# A helical minibinder against an endoribonuclease L-PSP/chorismate mutase-like protein

The target is an endoribonuclease L-PSP/chorismate mutase-like protein from leotiomyceta, or possibly one domain of it. Its site is a largely helical surface where hydrophobic side chains lie among charged ones, with loops on either side.

Target sequence: MSKTVQTVDLSNTAGLYYGPATVSSGRVLHISGQPGNMKNGYVPDDYESQIHLCLFNLRKLIIATGANIEHIAKLNVYIVNYDVSNRKHAKPSNRFFSRHRPAQTLGPVPKLAVPSWLIKIDAAIAFPQP

Starting binder, 86 residues: MEEKEERKRRRRRILKNMLEGLDEVKEDAKEMLREAQEEMKKPNPGESEEQRKKRRRMMKNMIAAAKDTLEDVGEMKKKVREELKQ

Computed backbone of the complex, before any changes:
């Protein structure tokens, strides 16, 4: 069974919802970083709400282009400099991706373009071949 | 020869897949809403008043976020269904 995006697993990553690498083919959609804002532009002041909104915004955008979660090949996650003990993004991300394990980079940053933004996620999407 | 019919069938398949994806987002947002509402009601012994205020504010934000998402998904599904009629 050939998947559009195939995760390449290693023994030390089998317990995570992300993969160390993915291989894909076809047209690629590059998605700009999605912040954790509501439809009216409001941004909640807590990280947890922003991560859920960010994932919802990302998923809605992917669906609007005709793709779905299984087509995500790579994610880049930017988190405003929280302590390493703040791993609250992992659980919502794991729920979001379910069985799909895209390649992922998580980078702490001192700030994002808008001061209220605590997280931003961009993605590369591989469209299935016709 | 039948290129237009194939495009129409593919378009309809894509639109139906979009509805399925939107239903999954809807269910996830509903679960988040339910969880946040339950967390609001939950007693949390040993919690300071300051910790309680912060937790309740976070839960209120999560409820608002879930409701915003549910509304947006509803609007998106409506548009997709309109497209399916064409």
């Amino acid at each position: 069974m050939s998947k559009t995006v195939q995760t390449v697993d290693l023994s030390n990553t089998a317990g995570l919802y992300y993969g160390p690498a993915t291989v894909s083919s076809g047209r690629v959609l590059h998605i700009s970083g999605q912040p954790g804002n509501m439809k009216n532009g409001y941004v909640p002041d807590d990280y947890e709400s922003q991560i859920h909104l960010c994932l919802f915004n990302l998923r809605k955008l992917i669906i609007a282009t005709g793709a779905n979660i299984e087509h995500i090949a790579k994610l880049n996650v930017y988190i405003v400099n929280y302590d390493v003990s703040n791993r609250k993004h992992a659980k919502p991300s794991n729920r979001f991706f379910s069985r799909h394990r895209p390649a992922q980079t998580l980078g702490p940053v001192p700030k994002l373009a808008v001061p209220s933004w605590l997280i931003k996620i961009d993605a590369a999407i591989a469209f299935p071949q016709p | 020869m039948e290129e237009k019919e194939e495009r129409k069938r593919r378009r309809r398949r894509i639109l139906k897949n979009m509805l399925e994806g939107l239903d999954e987002v809807k269910e996830d947002a509903k679960e988040m809403l339910r969880e946040a509402q339950e967390e609001m009601k939950k007693p949390n012994p040993g919690e300071s008043e300051e910790q309680r205020k912060k937790r309740r504010r976070m839960m209120k934000n999560m409820i608002a976020a879930a409701k915003d998402t549910l509304e947006d998904v509803g609007e998106m599904k409506k548009k997709v269904r309109e497209e399916l009629k064409q």

The binder lays two helices across the site. Helix 1 meets target H52, F56, R59, I63, A64 and R95, while helix 2 runs from the acidic loop at target D45 and D46, past L53, to K39 and K60. All structures are computed rather than measured, as is each replacement's effect on binding. Every candidate is made from the current lead, initially the starting binder, and compared with it.

## M62H

Binder M62, in helix 2, rests against target S49 and shares a backbone hydrogen bond with it. The M62H variant, set against the current lead, is predicted to be a roughly equivalent binder. Histidine still touches S49 without the hydrogen bond, and binder D68 gains contact with target K39. These small changes may offset each other. The replacement is not kept.

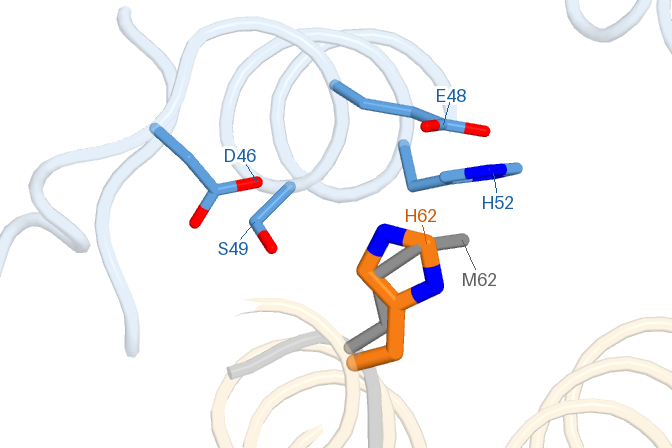
M62H beside target D46, E48, S49 and H52, with the old side chain gray, the new one orange and target residues blue. Each close-up shows one of several predicted models, with close polar atoms joined by dashes; the text counts only contacts that most of the models share.

## E31A/E35M

In helix 1, binder E31 grazes target R95 and binder E35 forms a salt bridge with it. With E31A/E35M, the binder is expected to hold the target about as firmly. Neither new residue keeps a lasting target contact, and binder D28 slips off target F56. The bridge seems to be worth little, as is common for ion pairs exposed to water. The lead is unchanged.

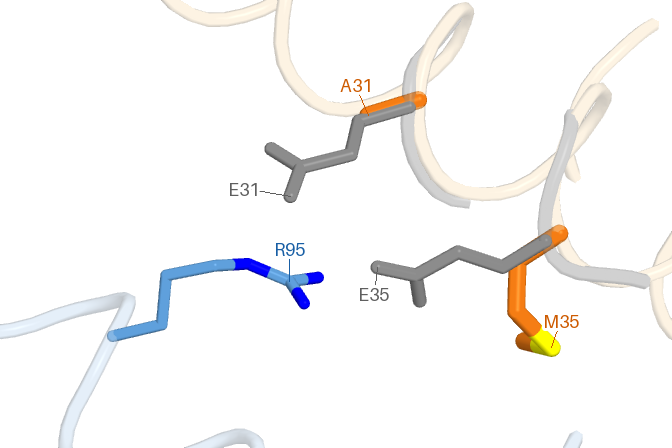
E31A and E35M with target R95.

## M18W/D72V

Binder M18, in helix 1, lies against target I63 and A64, while binder D72, in helix 2, forms salt bridges with target K39 and K60. With M18W/D72V introduced, the predicted affinity falls sharply. The candidate cannot be placed reliably on the target, so its contacts are unknown. Tryptophan may be too bulky, and valine cannot balance two lysines, but either or both could be responsible. The pair is dropped.

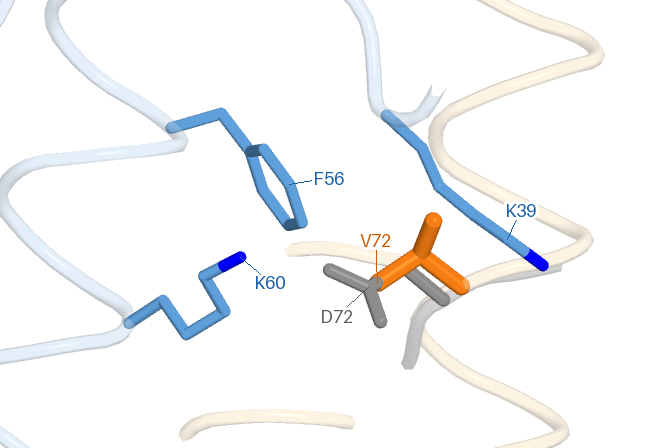
D72V with target K39, F56 and K60.

## E24R

Binder E24, in helix 1, forms a salt bridge with target R59. What happens to computed binding with E24R is that it stays about level. The new arginine puts a positive charge near R59, turning an attraction into a potential repulsion. The contacts do not explain this tolerance, though water may screen the two flexible side chains. The lead keeps E24.

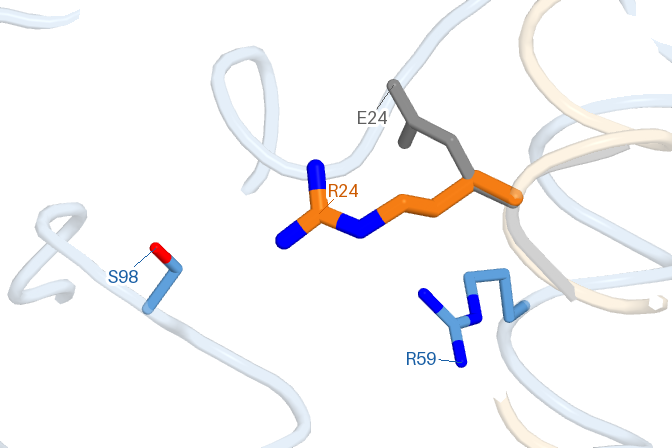
E24R with target R59 and S98.

## M40L/N44R

The next change is M40L/N44R, at binder positions in helix 1 and the following loop that have no persistent contact with the target. The predicted outcome for binding is essentially no change. Both new residues also stay clear of the target, which probably explains the result, although binder R57 and M62 gain contact with target D45 and E48, respectively. Neither replacement is retained.

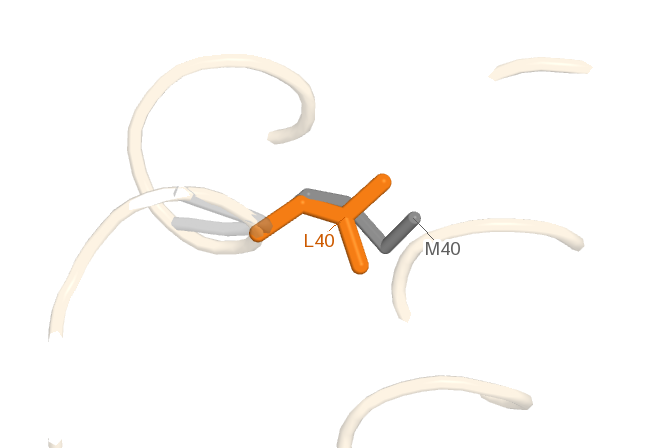
M40L, with no target residue near enough to be drawn.

## V25A/R57F

Binder V25, in helix 1, sits against target F56 and R59, and binder R57, in helix 2, pairs with target D45. The V25A/R57F variant is predicted to be a weaker binder than the current lead. Alanine still reaches both target residues, but binder D28 and A29 lose contact with F56, and the new phenylalanine only brushes D45. Looser packing and the missing salt bridge could each contribute. The candidate is set aside.

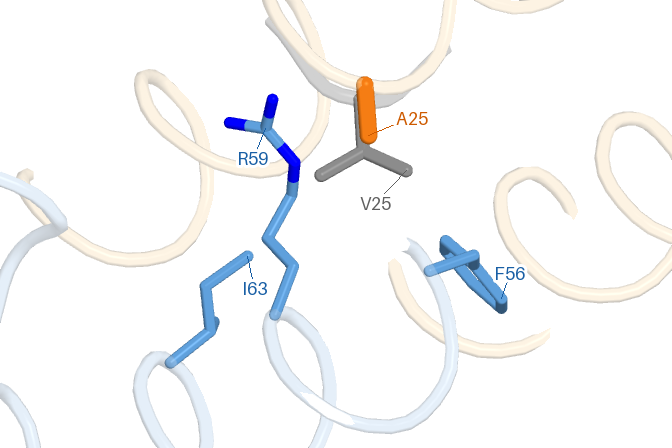
V25A with target F56, R59 and I63.

## M32A/E75R

Binder M32, in helix 1, covers target H52 and F56, while binder E75, in helix 2, just reaches target K39. With M32A/E75R, the binder is expected to hold the target less firmly. Neither new residue maintains a target contact, and binder V25 and D28 come away from F56. Uncovering the aromatic ring is a plausible cost, but it cannot be separated from the charge reversal. The lead stands.

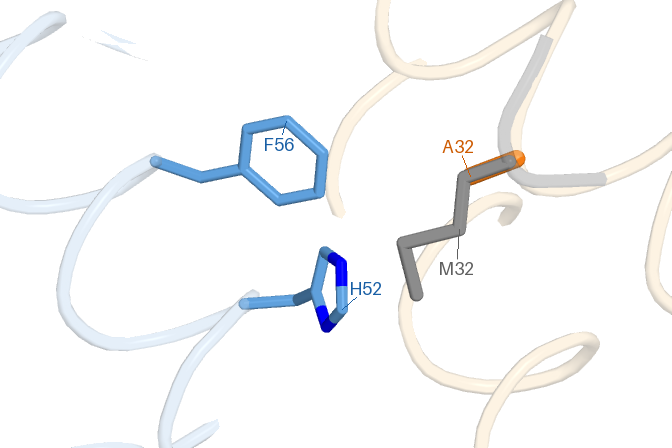
M32A with target H52 and F56.

## D28E

Binder D28, in helix 1, touches target F56 and forms a salt bridge with target R59. With D28E introduced, the modelled affinity holds about steady. Glutamate preserves both interactions, which suggests that there is room for its extra methylene group. Added contacts between helix 2 and target M38, K39 and E48 bring no evident benefit, and the replacement is not adopted.

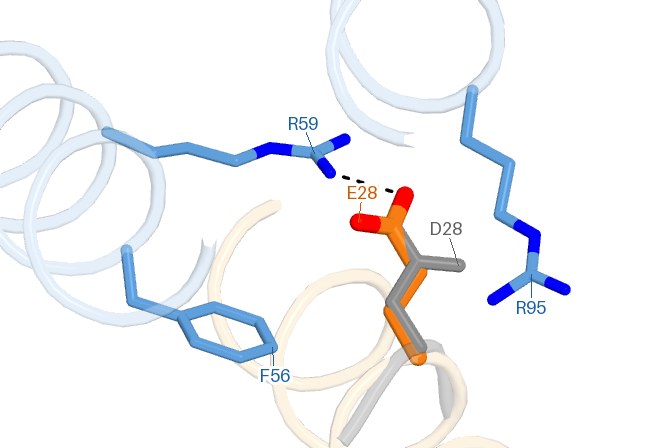
D28E with target F56, R59 and R95.

## E31D

E31D shortens a helix 1 side chain that makes only glancing contact with target R95. The computed outcome for binding is no appreciable change. Aspartate has no stable partner on the target. Together with the earlier candidate carrying alanine here, this suggests that binder position 31 contributes little. The lead keeps E31.

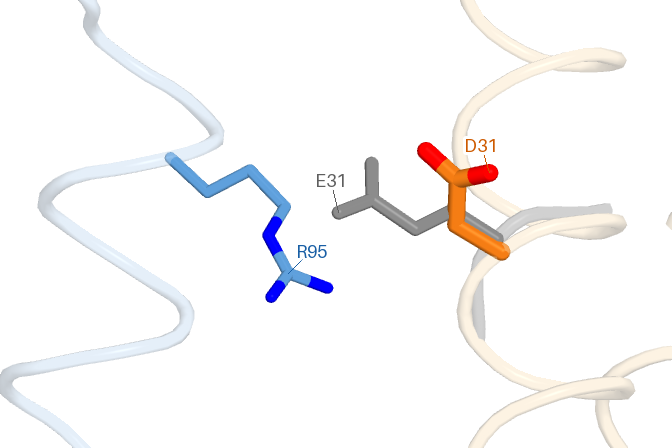
E31D with target R95.

## E24D/A65E

Binder E24 pairs with target R59, and binder A65, in helix 2, fits against target L53. Set against the current lead, the E24D/A65E variant is predicted to be a far weaker binder. No dependable arrangement of the complex emerges. Forcing a larger, charged side chain against leucine is a plausible cause, especially as position 24 tolerates arginine, but neither replacement is tested alone. Both are discarded.

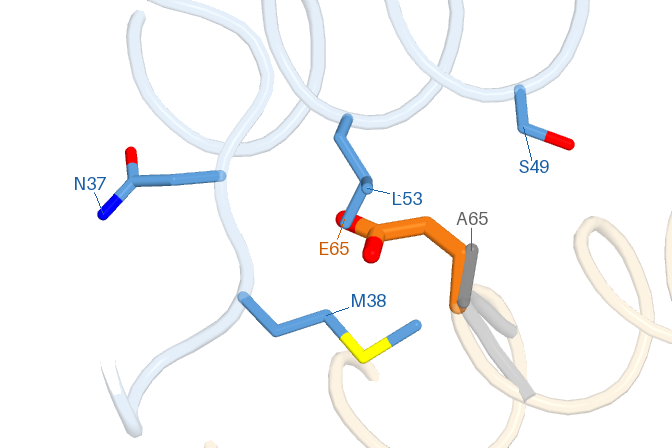
A65E, laid onto the earlier design's pose, with target N37, M38, S49 and L53.

## R57K/D68E

In helix 2, binder R57 bridges to target D45, while binder D68 touches target M38 and hydrogen-bonds to the backbone of target K39. With R57K/D68E, the binder is predicted to hold the target less firmly. The new residues keep those interactions, and some packing is added. However, binder N61 loses its hydrogen bond to target D45, and binder M62 loses its backbone bond to target S49. Altered side-chain shapes may unsettle the helix even when charge is conserved. The pair is not kept.

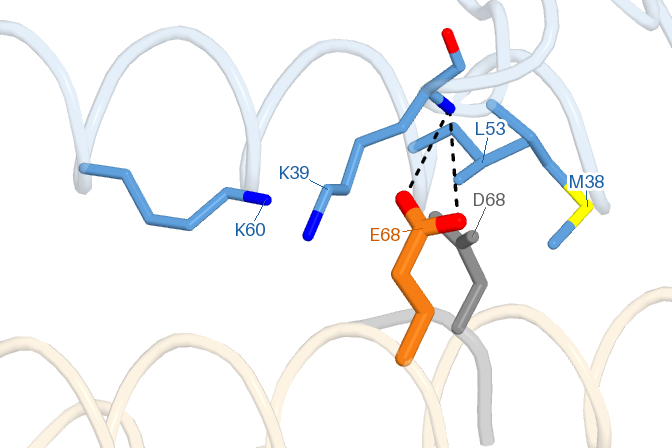
D68E with target M38, K39, L53 and K60.

## N61D/A64L

Binder N61 rests on target P44 and hydrogen-bonds to target D45 and D46, while binder A64, a turn along helix 2, skims target M38. With N61D/A64L introduced, the computed affinity falls. Leucine settles against M38. Aspartate stays on P44 and bonds to target Y42, but gives up both original hydrogen bonds and brings negative charge near D46. Losing a donor beside an acidic loop is probably costly, though the leucine may also play a part. The lead is unchanged.

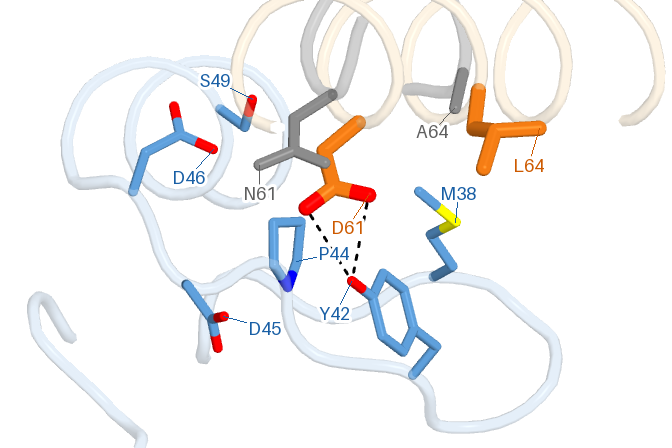
N61D and A64L with target M38, Y42, P44, D45, D46 and S49.

## G21Q/D28L

G21Q/D28L alters helix 1, where binder G21 scarcely reaches target R59 and I63, and binder D28 touches target F56 and pairs with R59. The predicted outcome for binding is an improvement. Glutamine lies against target I63 and N68 and hydrogen-bonds to target R59, N68 and the backbone of A67. Leucine gives up the salt bridge but offers F56 a nonpolar surface.

The gain may come from filling the space beside glycine, from better hydrophobic packing, or from the greater helix propensity of both new residues. Both replacements are carried forward in the new lead.

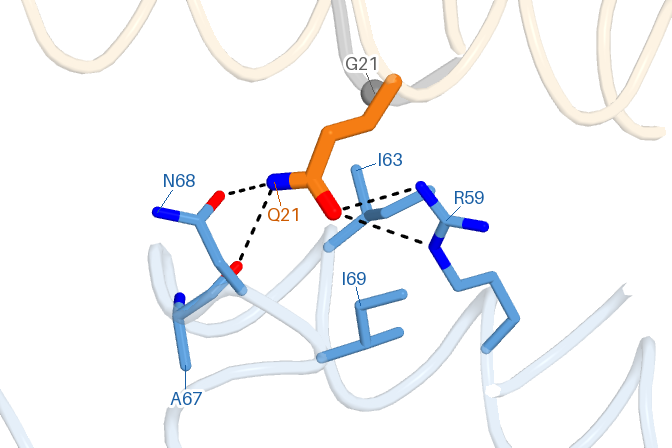
G21Q with target R59, I63, A67, N68 and I69.

## R10A/N61M

Binder R10, in helix 1, has no regular target contact in this lead, whereas binder N61 engages target P44, D45 and D46. The R10A/N61M variant is predicted to be a weaker binder than the current lead. Alanine stays clear of the target, methionine contacts target Y42 instead of the acidic residues, and binder Q21 loses its bond to target N68. This again suggests a need for a hydrogen-bond donor at position 61, without isolating it. The candidate is dropped.

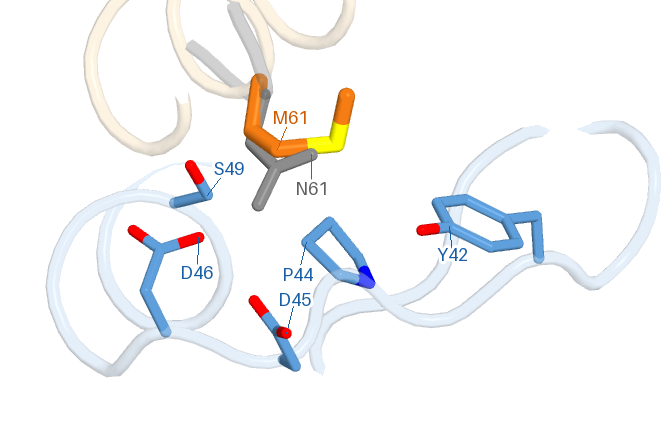
N61M with target Y42, P44, D45, D46 and S49.

## M18Q

Binder M18 makes nonpolar contact with target I63 and A64, near the end of a target helix. With M18Q, the binder is expected to hold the target more firmly. Glutamine leaves A64 but remains against I63 and hydrogen-bonds to its backbone. Carbonyl groups at the end of a helix often lack partners, which may explain why an amide suits this spot. The candidate becomes the current lead.

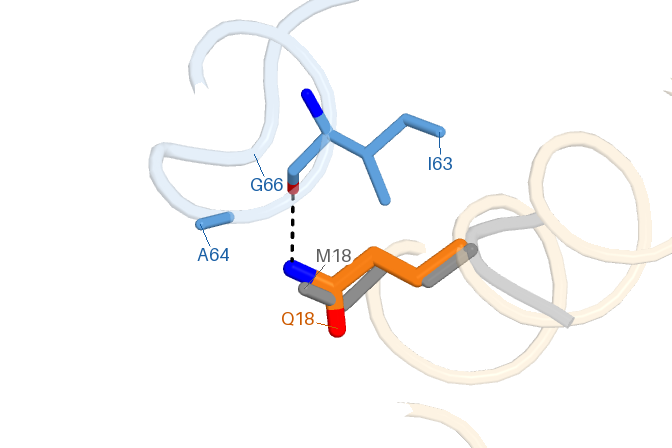
M18Q with target I63, A64 and G66.

## M32L

Binder M32 lies across target H52 and F56. With M32L introduced, the predicted affinity holds about steady. Leucine touches both rings, so either hydrophobic side chain appears adequate. Elsewhere, binder Q21 trades its bond to target R59 for one to the backbone of target I69, and binder N17 loses a bond to target N68. The lead keeps methionine.

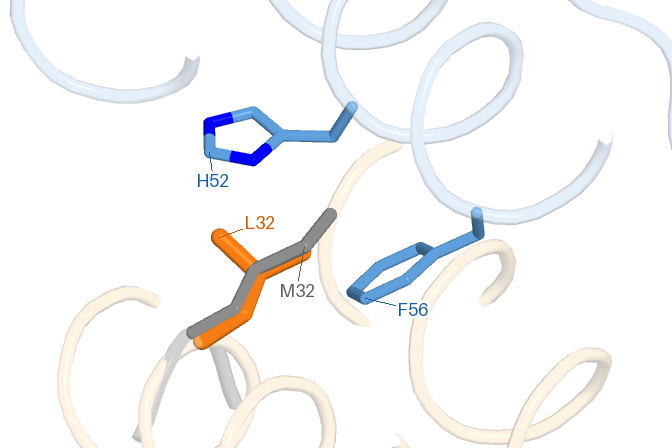
M32L with target H52 and F56.

## The final design

The best design overall carries M18Q/G21Q/D28L. It is predicted to bind far better than the starting binder, and its interface is modelled with confidence.

Final sequence: MEEKEERKRRRRRILKNQLEQLDEVKELAKEMLREAQEEMKKPNPGESEEQRKKRRRMMKNMIAAAKDTLEDVGEMKKKVREELKQ

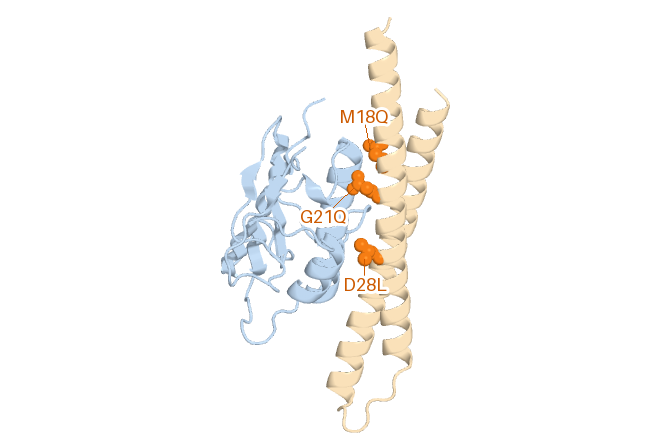
The whole final complex, with the target pale blue, the binder pale orange and the side chains changed by M18Q/G21Q/D28L as orange spheres.

## What this target wants from a binder

The predictions favor nonpolar cover over target H52 and F56, supplied by binder V25, L28, A29 and either methionine or leucine at position 32. Toward the ends of the site they favor neutral amides: binder Q18 and Q21 reach the target backbone at I63 and A67, and binder N61 meets target D45 and D46. Of the retained replacements, only M18Q shows its benefit in isolation.

Along helix 2, the favored design keeps a small A65 against target L53, R57 opposite target D45, D68 at the backbone of target K39, and D72 opposite target K60. Charge appears to matter less at binder positions 24, 31 and 35.

The predictions discourage shrinking binder V25 or M32, removing the amide at 61, putting a charge at 65, and combining bulk at 18 with loss of the acid at 72. Even the conservative R57K/D68E is disfavored. Because these cautions all come from paired replacements, the blame at any single position remains an inference.